# Shaping a nanobody against a Methylocystis DUF2019 protein

The target is a DUF2019 domain-containing protein from Methylocystis, and the sequence used may be just one domain of it.

Target sequence: MPAKKRSPFAWIIIERFRQSAKVADFGYQQEDHAMQLAGLRAVDRAAKQLDLVCGPDGRLELVPLLDDPDLSVAVFAAGYLVKRMPERALAVLNDIEQRGHVEVRMTAGSILRRYKKGELDM

The site is a mostly helical surface, where basic and polar side chains lie alongside a hydrophobic patch. The binder is a 115-residue nanobody, numbered sequentially rather than by an antibody scheme.

Starting nanobody: QVQLQESGGGLVQPGGSLRLSCAASGSIFGIHFVGWYRQPPGKQREWVATIIGVDNKLYADSVKGRFAISRDNAKNTVYLQMNDLKPEDTAVYYCNAHESGSESWGQGTQVTVSS

The two are predicted to dock like this:
Amino acid sequence: MPAKKRSPFAWIIIERFRQSAKVADFGYQQEDHAMQLAGLRAVDRAAKQLDLVCGPDGRLELVPLLDDPDLSVAVFAAGYLVKRMPERALAVLNDIEQRGHVEVRMTAGSILRRYKKGELDM
Amino acid sequence: QVQLQESGGGLVQPGGSLRLSCAASGSIFGIHFVGWYRQPPGKQREWVATIIGVDNKLYADSVKGRFAISRDNAKNTVYLQMNDLKPEDTAVYYCNAHESGSESWGQGTQVTVSS
Repeated sequence: MPAKKRSPFAWIIIERFRQSAKVADFGYQQEDHAMQLAGLRAVDRAAKQLDLVCGPDGRLELVPLLDDPDLSVAVFAAGYLVKRMPERALAVLNDIEQRGHVEVRMTAGSILRRYKKGELDM
Repeated sequence: QVQLQESGGGLVQPGGSLRLSCAASGSIFGIHFVGWYRQPPGKQREWVATIIGVDNKLYADSVKGRFAISRDNAKNTVYLQMNDLKPEDTAVYYCNAHESGSESWGQGTQVTVSS
């Protein structure tokens, strides 16, 4: 499906989402909780900025990130999309939970458990 | 693999300021990130700040509002401006450049905050 013309703000916000997911993953790998938490907060802010700035379907700007080769990006994109497009996002989350490195497997598992319980706040 | 060299450390009184520099021997800018870490005496290394791309900057809660990270692409250099320094900021400060599966560290520069 061809991409619509995007707001310049969408491109900046999507890139900040990608970058911040990598920071969170690296913080986890380094056992640096402060870095991990700062990354997680920044990921959340970026996703919510899309909702605010890019119209009622702004969160869907994350869809291309479901195919990102960096699983730390794909796992968060899937988490922030799962309530809106569960079929594709769940497929990504299940795959990462089975075959990802430790951090992304744990993240995928946590998202999947909370989603199934109706407790996901993303 | 890029080589990193820190400079700008020293002895400063509480409330003072220092600016650290991290000079790179090759391009480290783009979607990859460059950060500052510190190792206080007798403690484990801890993250301080990271800059990603041009202006995406993240800080540890302990330095937020006092430290500012920036970059000069023409000089391949990342800076850490440290204001309102406190004795707990005493540490060896390390620069790090990270890209998926690859990272570089500098040798460190000592910052001592003491009256």

At the outset, the nanobody's Phe33, Trp47, Ile52, Leu58 and His98 together cover target Gln19, Lys22, Val23, Phe26, Ala34, Met35 and Ala38. Its Asp55 and Asp61 form salt bridges with target Arg16 and Arg41, respectively.

All structures and effects here are model predictions, and none has been tested experimentally. Each mutant is built on the running best and compared with it, and every substitution is in the nanobody.

## 1. Mutant V54T

Val54, in CDR2, has no stable contact with the target. Should V54T go into the affinity-maturation round?

It is optional; predicted binding seems unaffected, and the starting design stays. Threonine makes no lasting contact either, so its hydroxyl apparently has no partner in this pose.

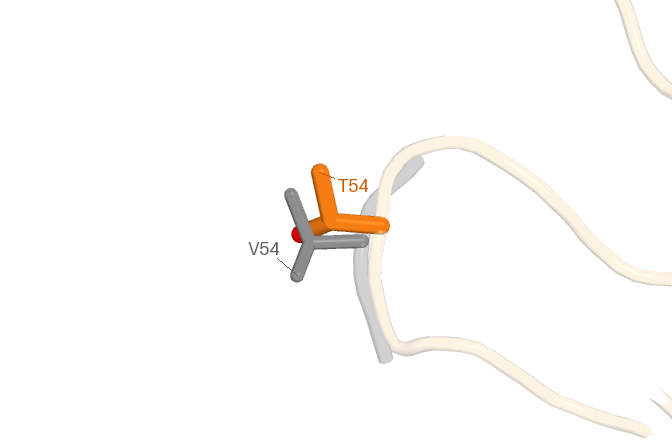
V54T has no target residue near enough to draw; close-ups show the old side chain in gray, the new in orange and target residues in blue. These views use one predicted model apiece and draw its polar contacts as dashes; the description keeps to bonds found in a majority of the models.

## 2. Mutant I52V

Ile52, in CDR2, rests against target Gln19 and Val23. Does I52V weaken predicted binding?

No, it strengthens it, and this becomes the running best. Valine keeps only the Gln19 contact, but nanobody Asn56 gains a hydrogen bond to target Arg16, and nanobody Leu58 reaches target Ala38. The shorter side chain may let this version of the loop settle differently.

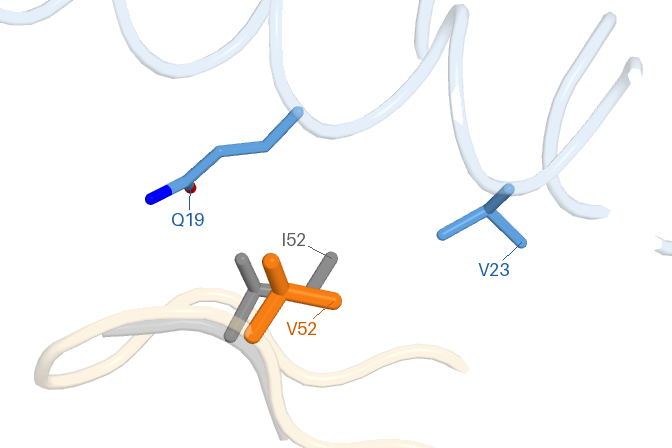
I52V with target Gln19 and Val23.

## 3. Mutant T50V+G53D+N56D+Y59M

In CDR2, Asn56 hydrogen-bonds to target Arg16, Gln19 and Ser20. Thr50, Gly53 and Tyr59 only graze target Met35, Gln19 and Ala38, respectively. Is this variant worth pursuing for binding?

No, it is predicted to bind far worse. No reliable pose emerges. Disturbing the hydrogen bonds or crowding the glycine position could be responsible, but the substitutions cannot be separated.

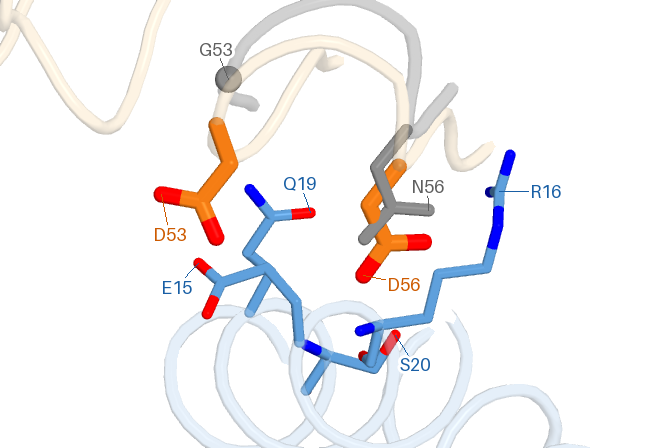
N56D and G53D, laid onto the earlier pose, with target Glu15, Arg16, Gln19 and Ser20.

## 4. Mutant I31L+H32D+F33Y+V52L

In CDR1, Ile31 and His32 make no lasting contact, while Phe33 lies against target Val23 and Phe26. Val52 meets target Gln19. Should this set go into affinity maturation?

No; it seems to undermine predicted binding severely. The model cannot place the nanobody with confidence, leaving no contacts to show which substitution is responsible.

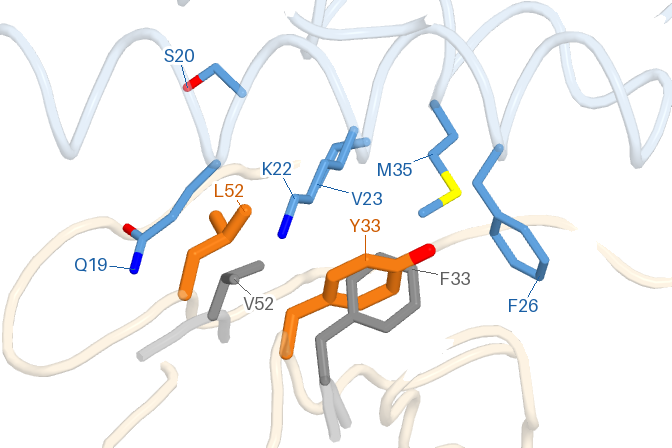
F33Y and V52L with target Gln19, Lys22, Val23, Phe26 and nearby residues.

## 5. Mutant D55G

Asp55, in CDR2, forms a salt bridge with target Arg16. Does D55G weaken binding in the model?

No, it strengthens it, giving a new running best. The bridge disappears, as do nanobody Asn56's hydrogen bonds to target Arg16 and Gln19. In exchange, the nanobody's His32 meets target Lys22, its Tyr37 meets target Met35, and its Arg45 hydrogen-bonds to target Gln30. Glycine's flexibility may allow a better overall fit that outweighs one salt bridge.

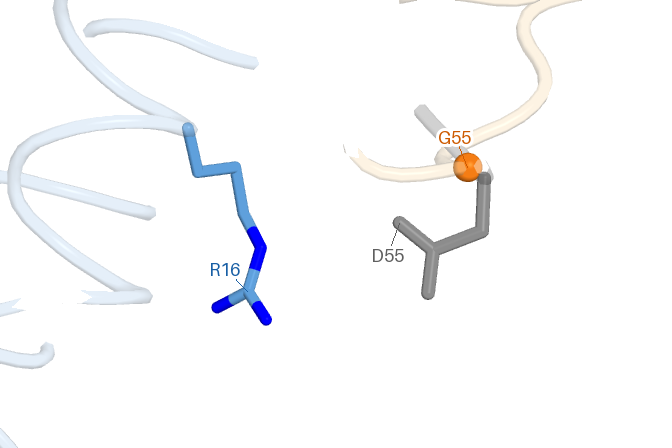
D55G with target Arg16.

## 6. Mutant N96A+E103Y

Asn96 and Glu103, in CDR3, both touch target Phe26. Is the N96A+E103Y variant worth pursuing?

No, it is expected to bind worse. Tyrosine still meets target Phe26, but alanine does not. Nanobody Asn56 gains a hydrogen bond to target Ser20, while the contacts just gained by nanobody His32, Tyr37 and Arg45 vanish. Either substitution may have unsettled the fit.

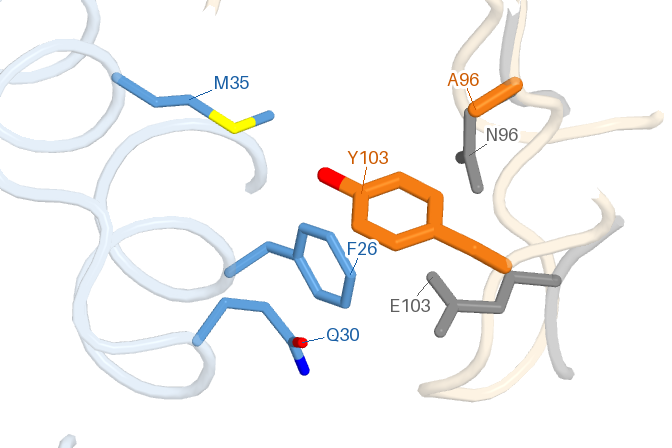
E103Y and N96A with target Phe26, Gln30 and Met35, the old binder laid onto the new pose.

## 7. Mutant H32R+F33L+V52L+L58Y

His32 touches target Lys22, and Phe33 spans target Lys22, Val23, Phe26 and Met35. Val52 and Leu58 meet target Gln19 and Val23, respectively. Should these substitutions enter affinity maturation?

No; predicted binding falls sharply. The pose becomes uncertain. A positive charge near the target's lysine and the loss of a central ring are both plausible causes.

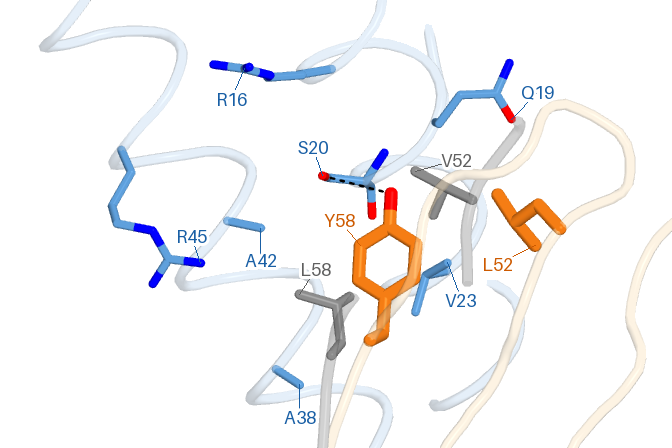
L58Y and V52L with target Gln19, Val23, Ala38, Ala42 and nearby residues.

## 8. Mutant F33L

Phe33 sits among target Lys22, Val23, Phe26 and Met35. Does F33L alone weaken predicted binding?

Yes, greatly. The model finds no convincing pose. Leucine is hydrophobic too, but probably lacks the broad, flat surface needed to span this patch.

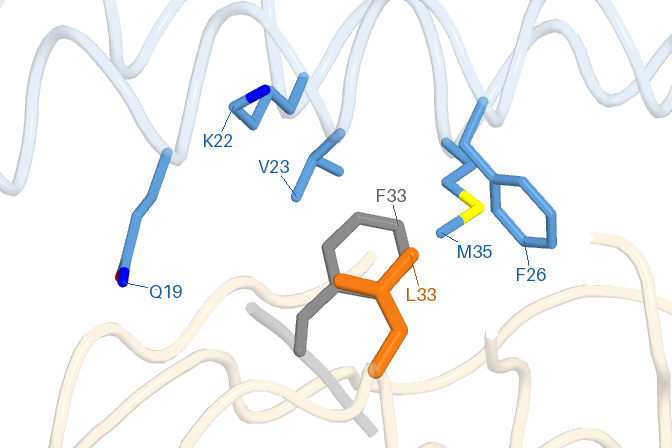
F33L with target Gln19, Lys22, Val23, Phe26 and Met35.

## 9. Mutant H32E

His32 lies against target Lys22. Is the H32E variant worth pursuing?

No, its computed binding is far worse. No dependable pose results, although an acid beside a lysine looks attractive. Glutamate's length or geometry may be unsuitable, but there are no contacts to confirm this.

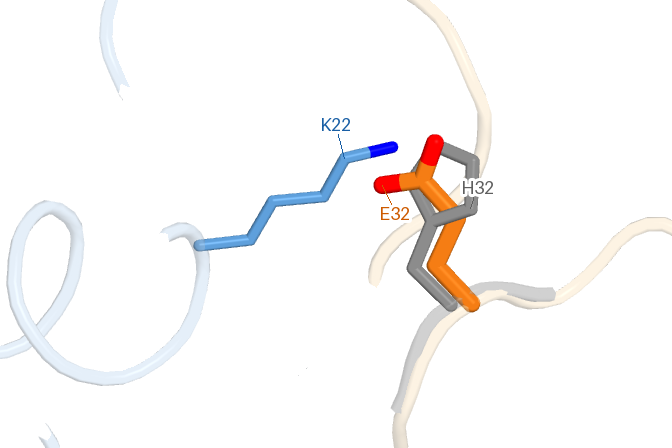
H32E, laid onto the earlier pose, with target Lys22.

## 10. Mutant V54T+N56E

By now Val54 contacts target Ile12, Glu15, Arg16 and Gln19, with a backbone hydrogen bond to the last. Asn56 leans on target Arg16. Should V54T+N56E go into affinity maturation?

Yes; it seems to boost predicted binding, and it becomes the running best. Thr54 keeps the backbone bond and adds a side-chain hydrogen bond to target Gln19. Glu56 forms salt bridges with target Arg16 and Arg45, while nanobody Leu58 shifts from target Val23 to Ala38. Both substitutions plausibly help, and the threonine now has a partner it lacked in mutant 1.

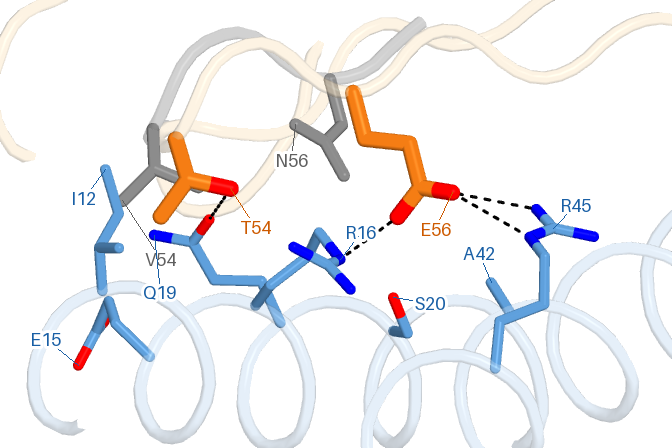
V54T and N56E with target Ile12, Glu15, Arg16, Gln19, Arg45 and nearby residues.

## 11. Mutant E103Q

Glu103 rests against target Phe26. Does E103Q weaken binding in the model?

No, predicted binding looks unaffected, and the running best stays. Glutamine makes the same contact, suggesting that the charge matters little here.

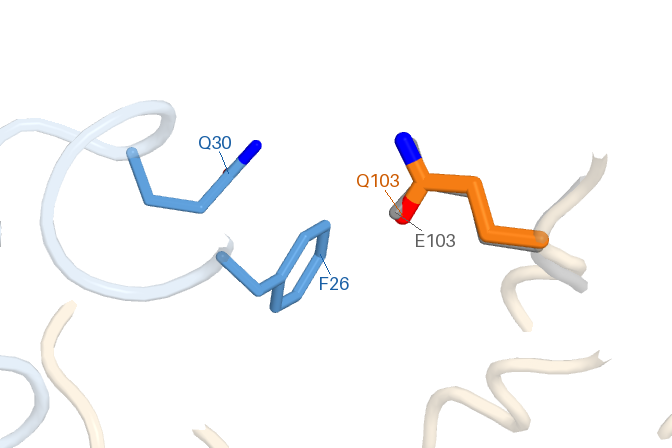
E103Q with target Phe26 and Gln30.

## 12. Mutant T54Q

Thr54 touches target Ile12 and Glu15 and hydrogen-bonds to target Gln19. Is the T54Q variant worth pursuing?

No, it is predicted to bind much worse. The model no longer settles on a pose. Glutamine can form hydrogen bonds, but its longer, unbranched chain probably fits poorly where compact valine and threonine sit.

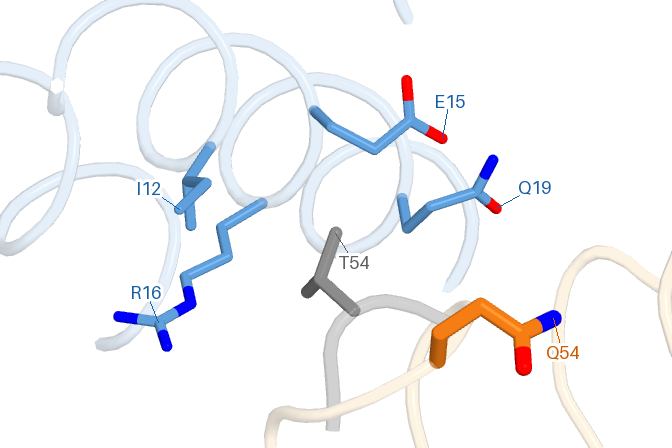
T54Q with target Ile12, Glu15, Arg16 and Gln19.

## 13. Mutant F33Y

Phe33 still contacts target Lys22, Val23, Phe26 and Met35. Should F33Y go into affinity maturation?

Not on this evidence; it seems to undermine predicted binding badly. Tyrosine keeps the other contacts but loses target Phe26, and nanobody Glu56 stops nestling against target Arg16. The hydroxyl may be awkward in these surroundings, though such modest changes hardly explain so large a drop.

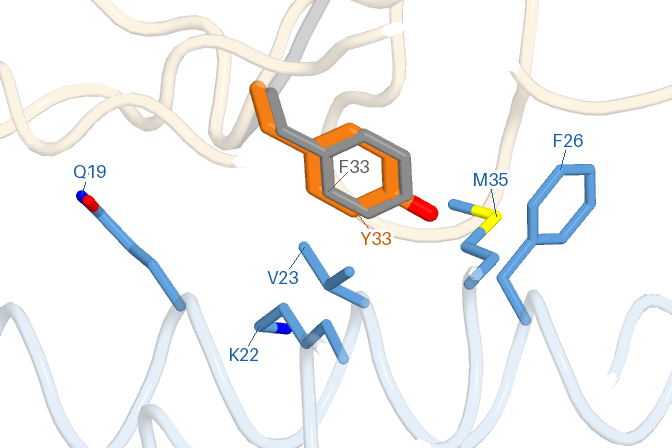
F33Y with target Gln19, Lys22, Val23, Phe26 and Met35.

## 14. Mutant H32D+F33Y+V52L+E103Q

His32 touches target Lys22, and Phe33 covers the patch around target Val23. Val52 meets target Gln19, and Glu103 meets target Phe26. Does this combination weaken predicted binding?

No, it strengthens it, and all four substitutions are carried forward. Asp32 forms a salt bridge with target Lys22, and nanobody His98 moves there from target Phe26. Tyr33 again lacks the Phe26 contact, while Leu52 and Gln103 keep their predecessors' partners.

The salt bridge is a tempting explanation, but no mutant isolates H32D. Context evidently matters: F33Y fares badly alone, and three of these substitutions also appear in mutant 4, with I31L and an earlier CDR2.

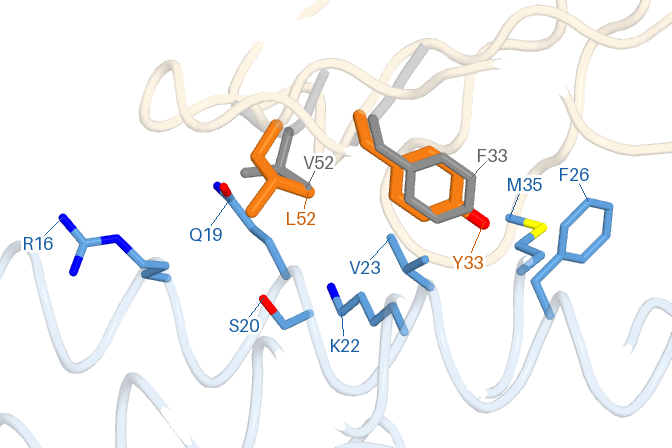
F33Y and V52L with target Gln19, Lys22, Val23, Phe26, Met35 and nearby residues.

## 15. Mutant Y33H+L52F+G53P+L58E

Tyr33 contacts target Lys22, Val23 and Met35. Leu52 and the Gly53 backbone engage target Gln19, and Leu58 touches target Ala42. Is this variant worth pursuing?

No, it is expected to bind far worse. Its placement is unreliable. Proline restricts the backbone and cannot donate a backbone hydrogen bond, while glutamate puts a charge at a nonpolar contact, but any of the four could be responsible.

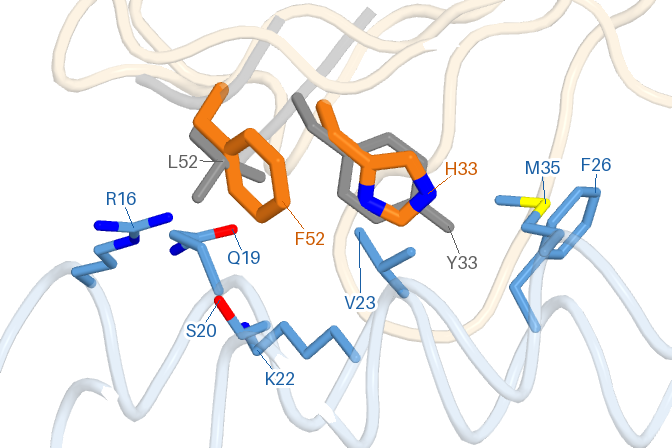
Y33H and L52F with target Gln19, Lys22, Val23, Met35 and nearby residues.

## 16. Mutant T54F

Thr54 sits against target Ile12, Glu15 and Arg16 and hydrogen-bonds to target Gln19. Should T54F go into affinity maturation?

No; it seems to undermine predicted binding. The ring reaches target Trp11 and the backbone bond survives, but the side-chain hydrogen bond and the contacts with target Ile12 and Arg16 go. A compact side chain again appears to fit better.

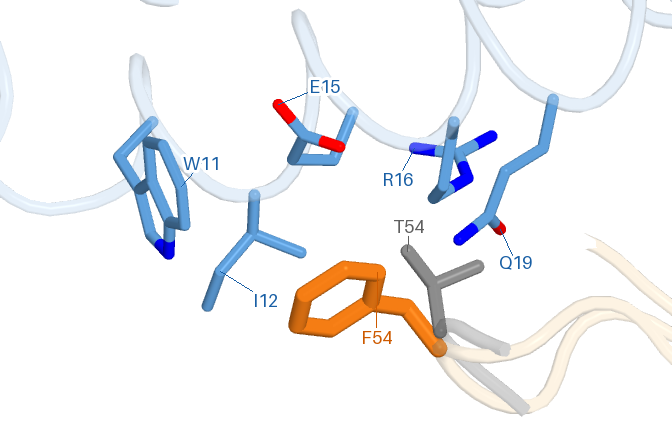
T54F with target Trp11, Ile12, Glu15, Arg16 and Gln19.

## 17. Mutant D32S+L52R+T54V+L58F

Asp32 pairs with target Lys22, Leu52 and Thr54 engage target Gln19, and Leu58 touches target Ala42. Does this set weaken binding in the model?

Yes, by a wide margin. The pose shifts, Ser32 loses the salt bridge, and Val54 only brushes target Glu15. Arg52 hydrogen-bonds to target Gln19 but brings its positive charge close to target Lys22. Phe58 adds contacts with target Ser20 and Val23, while nanobody Tyr33 and Tyr37 both leave target Met35. The new contacts apparently cannot offset the repulsion and lost anchors.

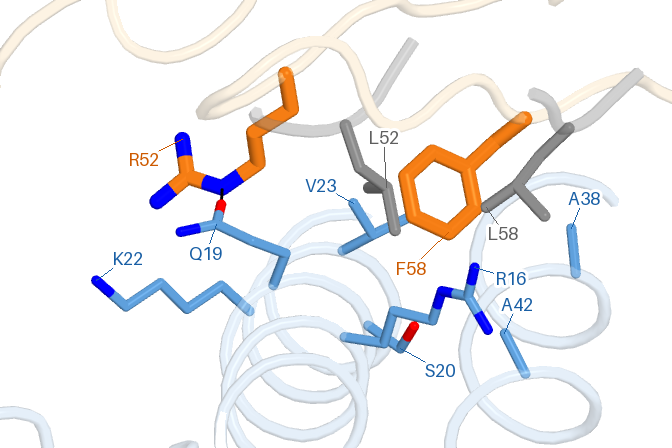
L58F and L52R with target Gln19, Ser20, Lys22, Val23, Ala42 and nearby residues.

## 18. Mutant D32R

Nanobody Asp32 forms a salt bridge with target Lys22. Is the D32R variant worth pursuing?

No, it is predicted to bind worse. Arginine makes no stable contact, probably because the lysine repels it. Nanobody His98 returns from target Lys22 to Phe26, nanobody Tyr33 loses target Met35, and nanobody Thr54 loses its side-chain bond to target Gln19.

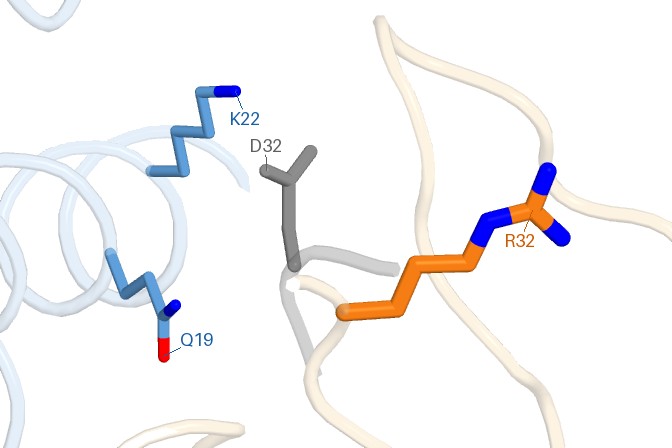
D32R with target Gln19 and Lys22.

## 19. Mutant I31R+L52V

Ile31 just skims target Gln19, and Leu52 rests against it. Should I31R+L52V go into affinity maturation?

No; it seems to lower predicted binding, so the running best stays. Both new residues keep essentially the old contacts, which leaves the decline unexplained.

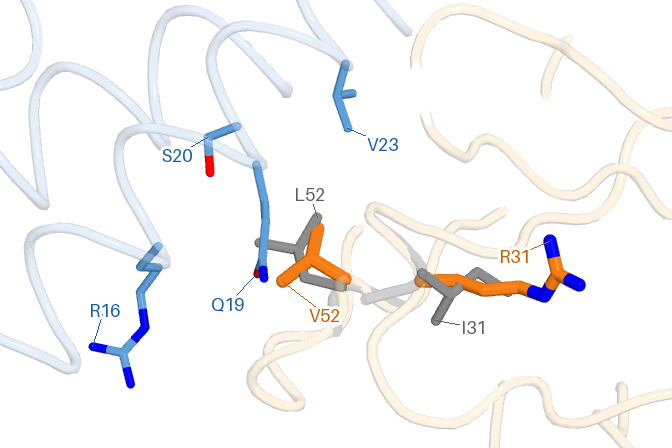
L52V and I31R with target Arg16, Gln19, Ser20 and Val23.

## What the target wants from a binder

The best design overall is mutant 14, predicted to bind far better than the start, with a confidently modelled interface. Relative to the start, it carries H32D+F33Y+I52L+V54T+D55G+N56E+E103Q.

Final nanobody: QVQLQESGGGLVQPGGSLRLSCAASGSIFGIDYVGWYRQPPGKQREWVATILGTGEKLYADSVKGRFAISRDNAKNTVYLQMNDLKPEDTAVYYCNAHESGSQSWGQGTQVTVSS

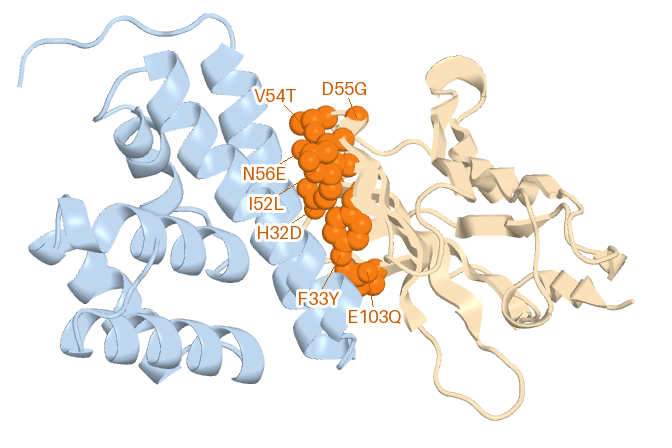
The final complex, with the target in pale blue, the binder in pale orange and side chains that differ from the start as orange spheres.

The predictions favor acids placed precisely against the target's basic residues: nanobody Asp32 at target Lys22, and nanobody Glu56 at target Arg16 and Arg45. Charge alone is not enough, since glutamate at 32 fares badly and glycine outperforms the salt-bridging aspartate at 55.

Around target Gln19, they favor an aliphatic nanobody residue at 52, glycine at 53 and a compact threonine at 54. The target's hydrophobic patch suits an aromatic residue at 33, with the choice of phenylalanine or tyrosine depending on the rest of the nanobody. Framework Tyr37, Trp47 and Trp105 extend that cover across target Phe26, Ala34, Met35 and Ala38, and nanobody Leu58 meets target Ala42.

The predictions argue against positive charge near target Lys22, leucine at nanobody position 33, and long or bulky side chains at 54. They also favor retesting a substitution once its neighbors have changed.